# Tuning a minibinder against a Paenibacillus DUF1871 protein

The target was a DUF1871 family protein from Paenibacillus, or possibly one domain of it.

Target sequence: MGEHPSTSQIAILKQKYTELYPQAEALVNAWDPVGLIGGGAPPDEYDCITVQLLELLDQGKNAAEIYQFILQELYDHFGMGLNTVKEENLGPYIRKHKDFSSAIVHWYEELNLTVDLD

Starting 64-residue minibinder: HSRAEMKAINRAAFKKLRKHYLSRLPYYRRERGEKAAEEYRAFFKRFKRNFAKEYGLTEAELDQ

This is the structural model for those sequences.
Amino acid sequence: MGEHPSTSQIAILKQKYTELYPQAEALVNAWDPVGLIGGGAPPDEYDCITVQLLELLDQGKNAAEIYQFILQELYDHFGMGLNTVKEENLGPYIRKHKDFSSAIVHWYEELNLTVDLD
Amino acid sequence: HSRAEMKAINRAAFKKLRKHYLSRLPYYRRERGEKAAEEYRAFFKRFKRNFAKEYGLTEAELDQ
Repeated sequence: MGEHPSTSQIAILKQKYTELYPQAEALVNAWDPVGLIGGGAPPDEYDCITVQLLELLDQGKNAAEIYQFILQELYDHFGMGLNTVKEENLGPYIRKHKDFSSAIVHWYEELNLTVDLD
Repeated sequence: HSRAEMKAINRAAFKKLRKHYLSRLPYYRRERGEKAAEEYRAFFKRFKRNFAKEYGLTEAELDQ
């Protein structure tokens, strides 16, 4: 995905992923990469990221590919990147995003295994 | 990065955060109504204030 989704595109993608969306939203909000949820934002604040993540997962992207997407998206859309963190926080910053990337891929793959058993 | 460089970097990041907020406000007002839009605006005012404090900026500097 080479561009940020519009508000109308977000609505369409939320409809496409209706069954998965609450769980994906919970994972993204727990991750809270910009601190917006902790700051009191509504739970749909990260819809732009969540819909793009679901599309990438549906395409079979792995954790490394998800990690690259989130680094680029945070920089492009929120101005947050490796250069915005203090040196002492850089390691934890990288680990947080790598851990999230692994967790959301694992979640999606576990869900697919459950569906396949049906 | 020096303190001045970090302030400039985070001021630039805030401009993107403000753009994100401004893109959502009219959609939120239309979909959730004026009271929800007022609450969202109040949230962003608090977020801006806290962002300024965290990075050693003034709210006026964030408005530039």

The site on the target spanned helices and loops, combining an acidic pair (D44, E45), a nonpolar stretch from L36 to P42, and the surface from Y75 to T84. The binder met it with two helices. Everything said here about structures and binding comes from computational prediction, not measurement.

Each mutant was made from the parent sequence, the best design up to that point, and compared with it. Mutations always refer to the binder.

Mutant 1. The H20E, F47V variant was predicted to bind far less tightly than the parent sequence. On the binder's first helix, H20 had hydrogen-bonded to target E45 and H77; on its second, F47 had rested against target L36. No reliable complex emerged. Glutamate beside E45 plausibly brought repulsion, while valine may have been too short to reach L36.

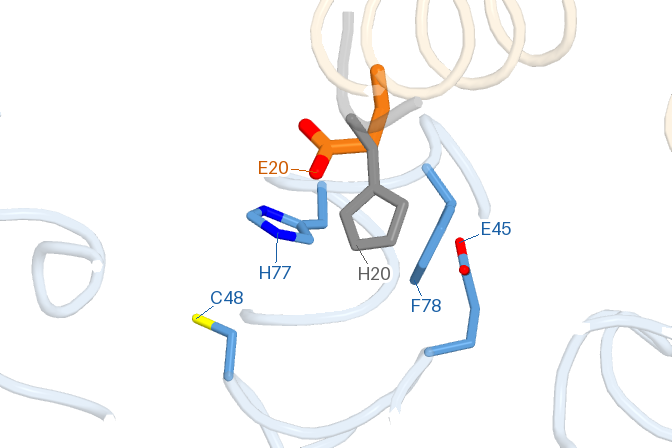
H20E near target E45, H77 and F78, with the old side chain gray, the new one orange and target residues blue. These views use one predicted model apiece and draw its polar contacts as dashes; the text goes by what most predictions agree on, which may be fewer bonds.

Mutant 2. For R24K with R32E, predicted binding was lower. Both first-helix arginines had formed salt bridges to target D44, and R24 also to target E45. K24 kept a hydrogen bond to the D44 backbone but paired with target D47 instead, while E32 found no lasting partner. The acidic patch probably lost useful charge pairing.

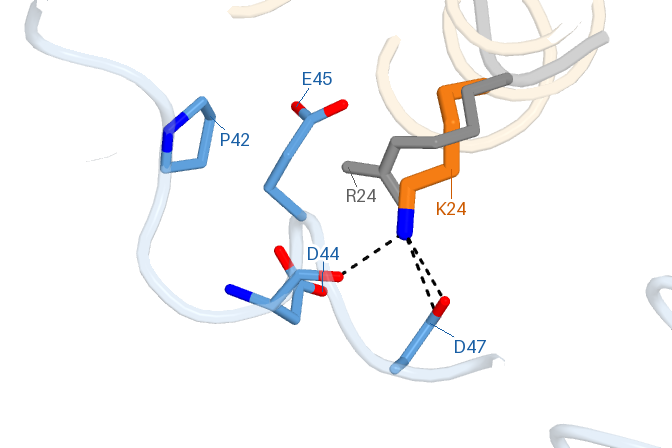
R24K beside target D44, E45 and D47.

Mutant 3. Modelled affinity fell sharply following Y40K and F43I. On the second helix, Y40 had touched target P42 and hydrogen-bonded to target E45, while F43 covered target L36 and G39 through A41. The mutant could not be placed with confidence. Broad rings may suit this glycine-rich surface, which offers few side chains to grip.

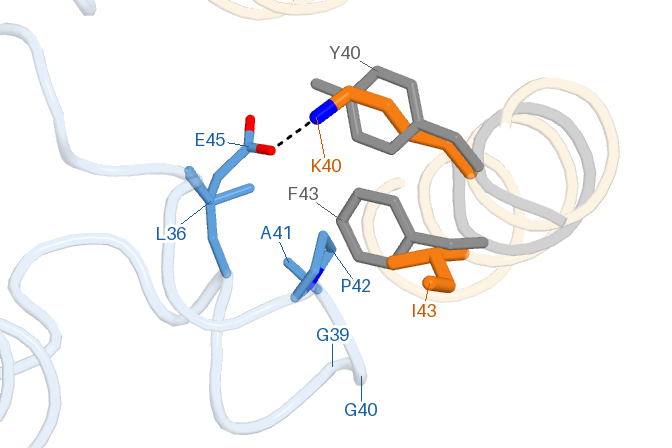
F43I and Y40K with target L36, G39 through P42, and E45.

Mutant 4. Put simply, L17F with Y40K was expected to make the binder stick far less tightly. First-helix L17 had nestled against target V34 and F78. Phenylalanine may have crowded that spot as lysine removed the ring at position 40, but there was no trustworthy complex to inspect.

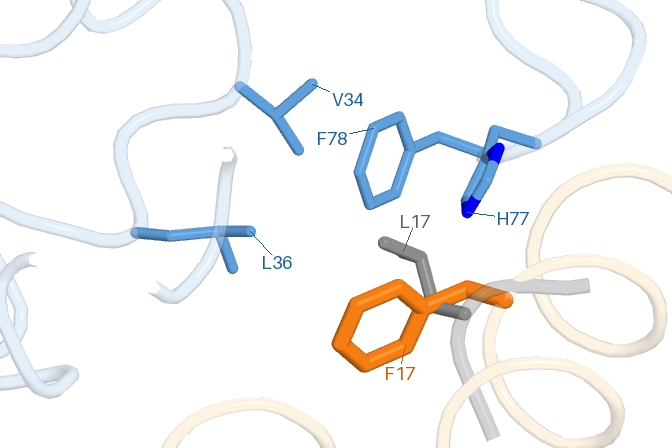
L17F among target V34, L36, H77 and F78.

Mutant 5. The predicted effect of L17F with R32K was strongly detrimental, and the binder's placement was again uncertain. Lysine preserved the charge that had paired with target D44, so suspicion fell on the bulkier residue at 17, although it was never tested alone.

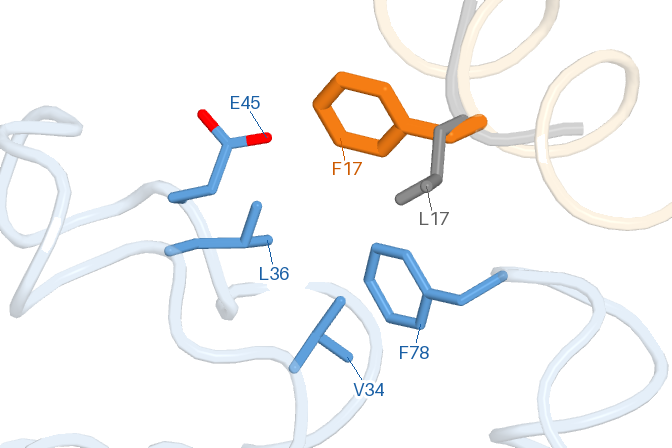
L17F with target V34, L36, E45 and F78.

Mutant 6. The A13T, H20W variant was predicted to bind less tightly. First-helix position 13 traded target G79 for M80. W20 kept a hydrogen bond to target E45 and reached target H4 and C48, but lost the hydrogen bond to target H77. Binder R24 also swapped target D44 for D47 as a salt-bridge partner. Wider contact apparently did not mean a better fit.

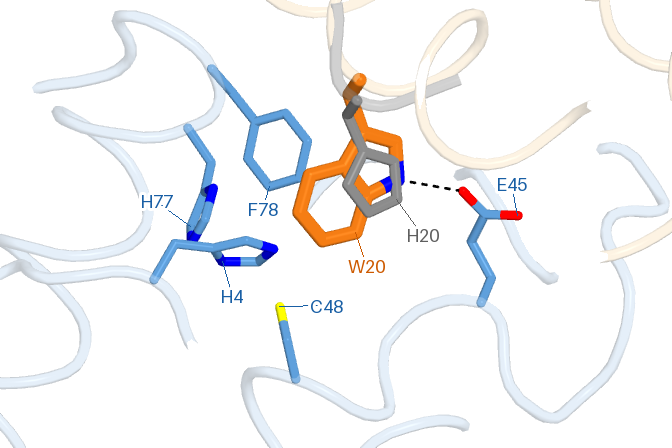
H20W amid target H4, E45, C48, H77 and F78.

Mutant 7. For H1R with H20T, computed binding was much lower, with no dependable arrangement of the pair. H1, at the binder's tip, had only grazed target N83. The likelier cause was that threonine could not span target E45 and H77 as histidine had.

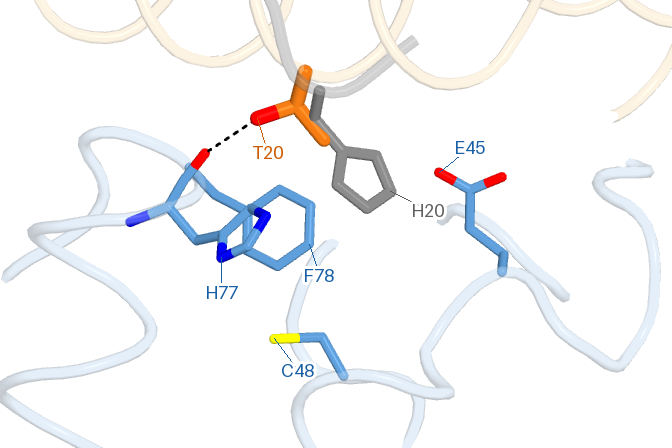
H20T near target E45, C48, H77 and F78.

Mutant 8. Predicted affinity dropped steeply following M6S and Y40N. M6, early in the first helix, had leaned on target T84, and Y40 on target P42 and E45. Both replacements were smaller and polar, perhaps removing packing at both sites, though the mutant's geometry was unresolved.

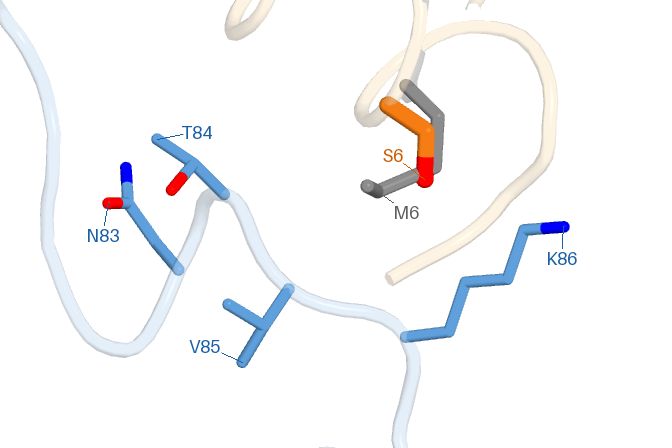
M6S, overlaid on the parent's pose, near target N83 through K86.

Mutant 9. K16Y with N50D was expected to make the binder stick more tightly. First-helix K16 had hydrogen-bonded to the backbone of target Y75 and D76; tyrosine gave that up and lay along target D76 through G79. Second-helix position 50 made no lasting contact either way, but binder E54 gained a salt bridge to target K86. Either mutation could have helped, and both entered the parent sequence.

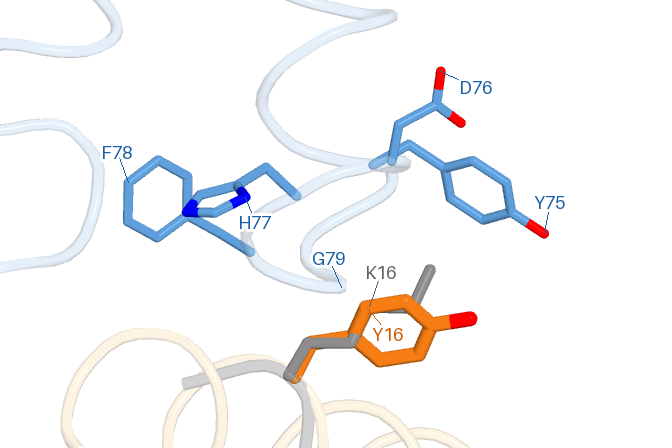
K16Y alongside target Y75 through G79.

Mutant 10. The modelled effect of R11I with Y16K was detrimental. First-helix position 11 stayed off the target. K16 recovered its backbone hydrogen bonds, but binder M6, I9 and N10 lost contacts with target N83 through V85, suggesting a looser hold at that end of the helix.

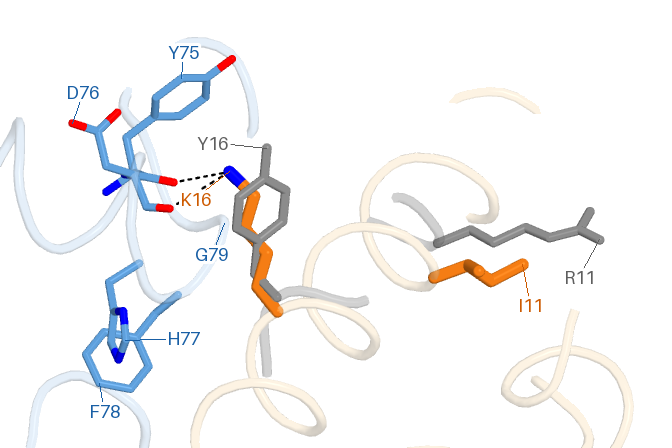
Y16K and R11I with target Y75 through G79.

Mutant 11. The Y16K, R24Q variant was predicted to bind far less tightly. K16 hydrogen-bonded to the backbone of target Y75, but neutral Q24 only brushed target D44 and E45, losing arginine's salt bridge and backbone hydrogen bond to D44. The steeper fall than in mutant 10 suggested that R24 mattered.

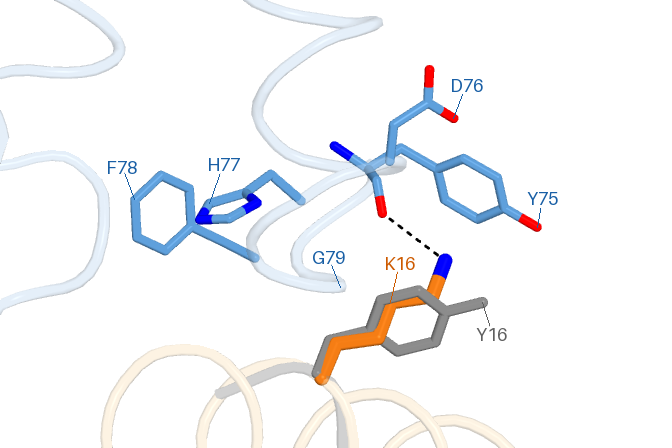
Y16K beside target Y75 through G79.

Mutant 12. For Y28R with R32L, predicted binding held about steady, and the parent sequence stayed. First-helix Y28 had touched target P42 and hydrogen-bonded to target D44. R28 kept the P42 contact and formed a salt bridge to D44, just as L32 lost one. Relocating the positive charge may have balanced the exchange.

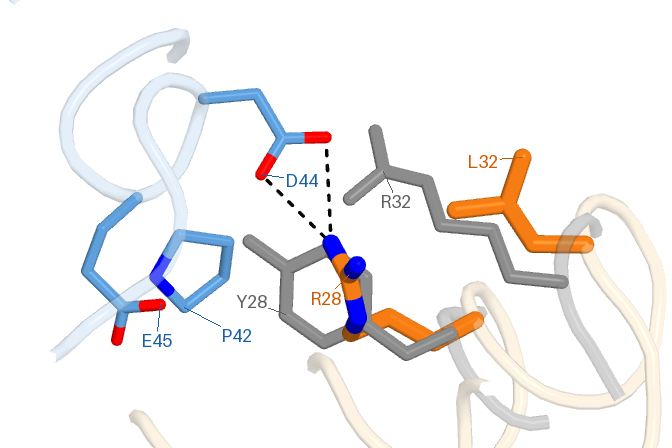
Y28R and R32L near target P42, D44 and E45.

Mutant 13. Computed affinity decreased greatly following N10I and Y40V, and no convincing complex formed. First-helix N10 had hydrogen-bonded to the backbone of target T84, and Y40 to target E45. Neither new side chain could make such bonds, a possible reason for the loss.

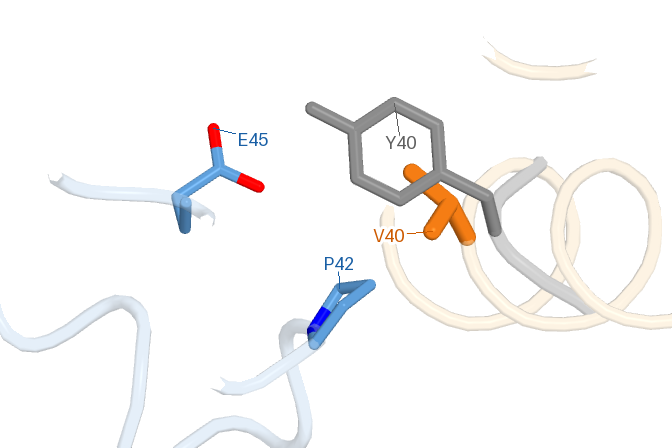
Y40V, overlaid on the parent's pose, beside target P42 and E45.

Mutant 14. R32D with F43K was expected to weaken the binder's grip severely. The structure was too uncertain to read, but aspartate could have repelled target D44, and lysine put a charge where a ring had covered the nonpolar surface around target L36.

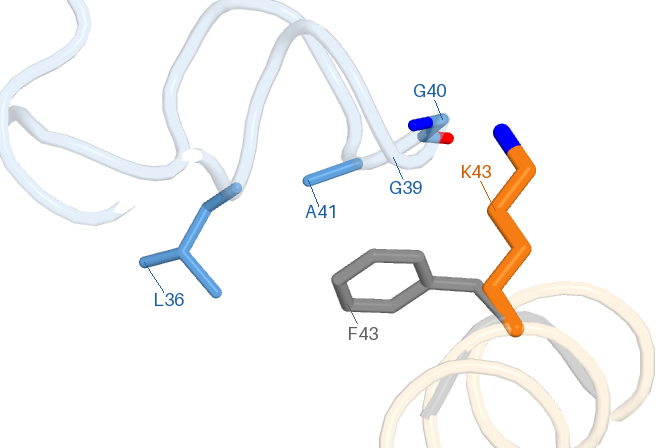
F43K, overlaid on the parent's pose, with target L36 and G39 through A41.

Mutant 15. The predicted effect of L17W with R32Y was heavily detrimental, leaving no credible placement. Tryptophan may have been too large for leucine's spot against target F78, echoing the L17F mutants, while tyrosine could not retain the salt bridge to target D44.

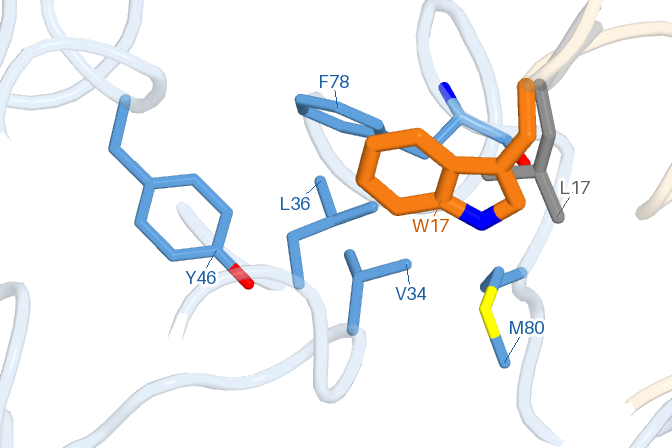
L17W, overlaid on the parent's pose, among target V34, L36, Y46, F78 and M80.

Mutant 16. The N10Y, Y16K variant was predicted to bind more tightly and became the parent sequence. Y10 kept asparagine's packing and backbone hydrogen bond at target T84, while K16 bonded to the backbone of target D76. Binder M6 lost contacts, but binder L17, F51 and Y55 gathered around target M80, perhaps burying more nonpolar surface. Since Y16K had appeared in poorer mutants, N10Y was the likelier contributor, though it was not isolated.

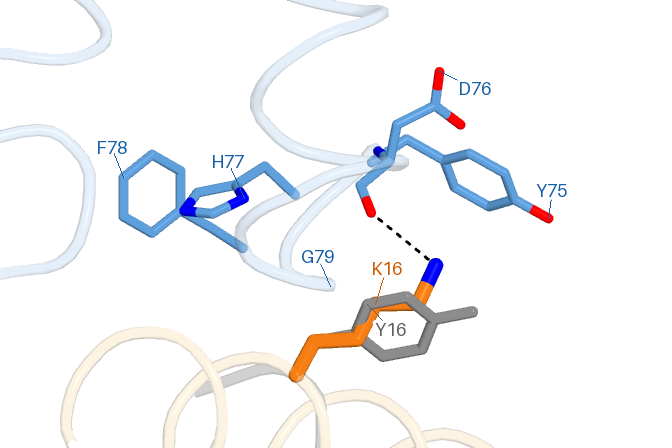
Y16K against target Y75 through G79.

Mutant 17. For A13T with R46L, modelled binding was lower. Second-helix R46 had merely skimmed target G39, and leucine made no lasting contact. T13 added a hydrogen bond to the backbone of target G79, yet binder L17 and F51 lost target M80. Threonine's extra bulk may have disturbed a close fit, here and in mutant 6.

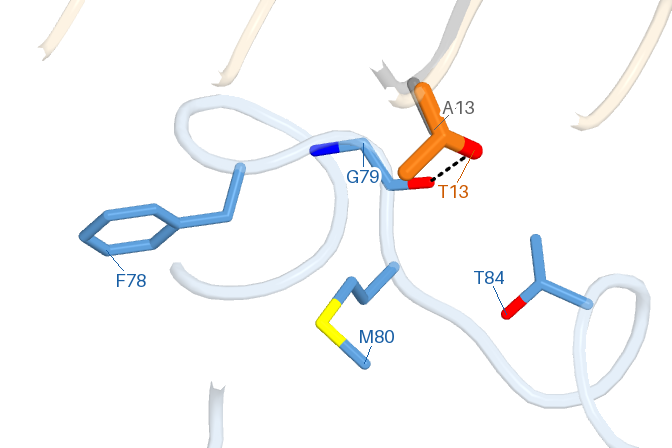
A13T near target F78, G79, M80 and T84.

Mutant 18. Predicted affinity plunged following F43D and F47M, with no well-defined complex. Both phenylalanines had pressed against target L36. Burying aspartate there would probably be costly, and flexible methionine may have been a poor substitute for a ring.

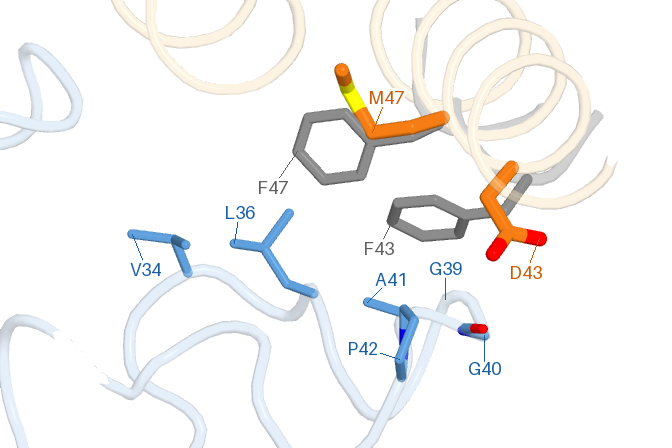
F43D and F47M with target V34, L36 and G39 through P42.

Mutant 19. P26E with Y28I was expected to make the binder stick more tightly, and both were kept. Position 26 had no steady target contact before or after. I28 lost tyrosine's hydrogen bond to target D44 and scarcely reached target P42. Binder R24 gained a salt bridge to target E45 while losing its hydrogen bond to the D44 backbone. These contacts did not clearly explain the gain; removing proline may have steadied the first helix.

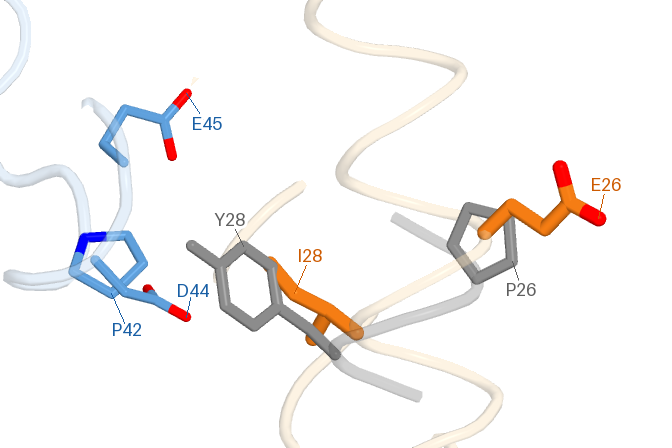
Y28I and P26E with target P42, D44 and E45.

Mutant 19 was the best design overall, predicted to bind far better than the start. It carried N10Y, P26E, Y28I and N50D, with position 16 back to lysine.

Final sequence: HSRAEMKAIYRAAFKKLRKHYLSRLEYIRRERGEKAAEEYRAFFKRFKRDFAKEYGLTEAELDQ

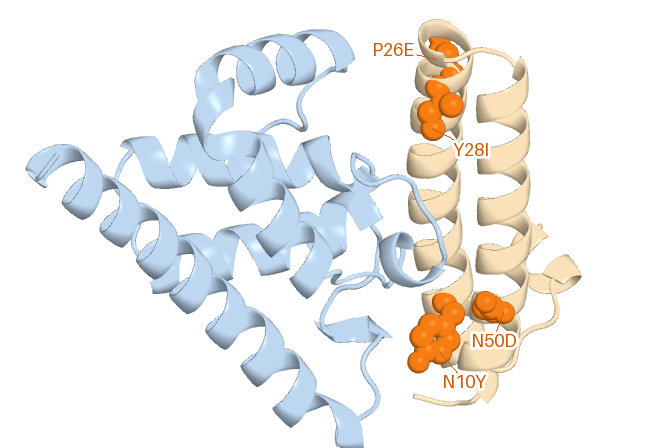
The final complex, with the target pale blue, the binder pale orange and side chains that differ from the start as orange spheres.

For this target, the predictions favored positive charge facing its D44 and E45, especially from binder R24, supported by R32 or possibly an arginine at 28. They favored binder H20 bridging target E45 and H77, and aromatic rings at binder Y40, F43 and F47 over the target's L36 to P42 stretch. The best design also set Y10 against target T84, K16 against the backbone of target Y75, and L17, F51 and Y55 around target M80.

Because mutations came in pairs, these preferences remain inferences. The predictions argued against enlarging binder A13 or L17, replacing H20, removing the rings at 40 and 43, neutralizing R24, or placing an acid at 32.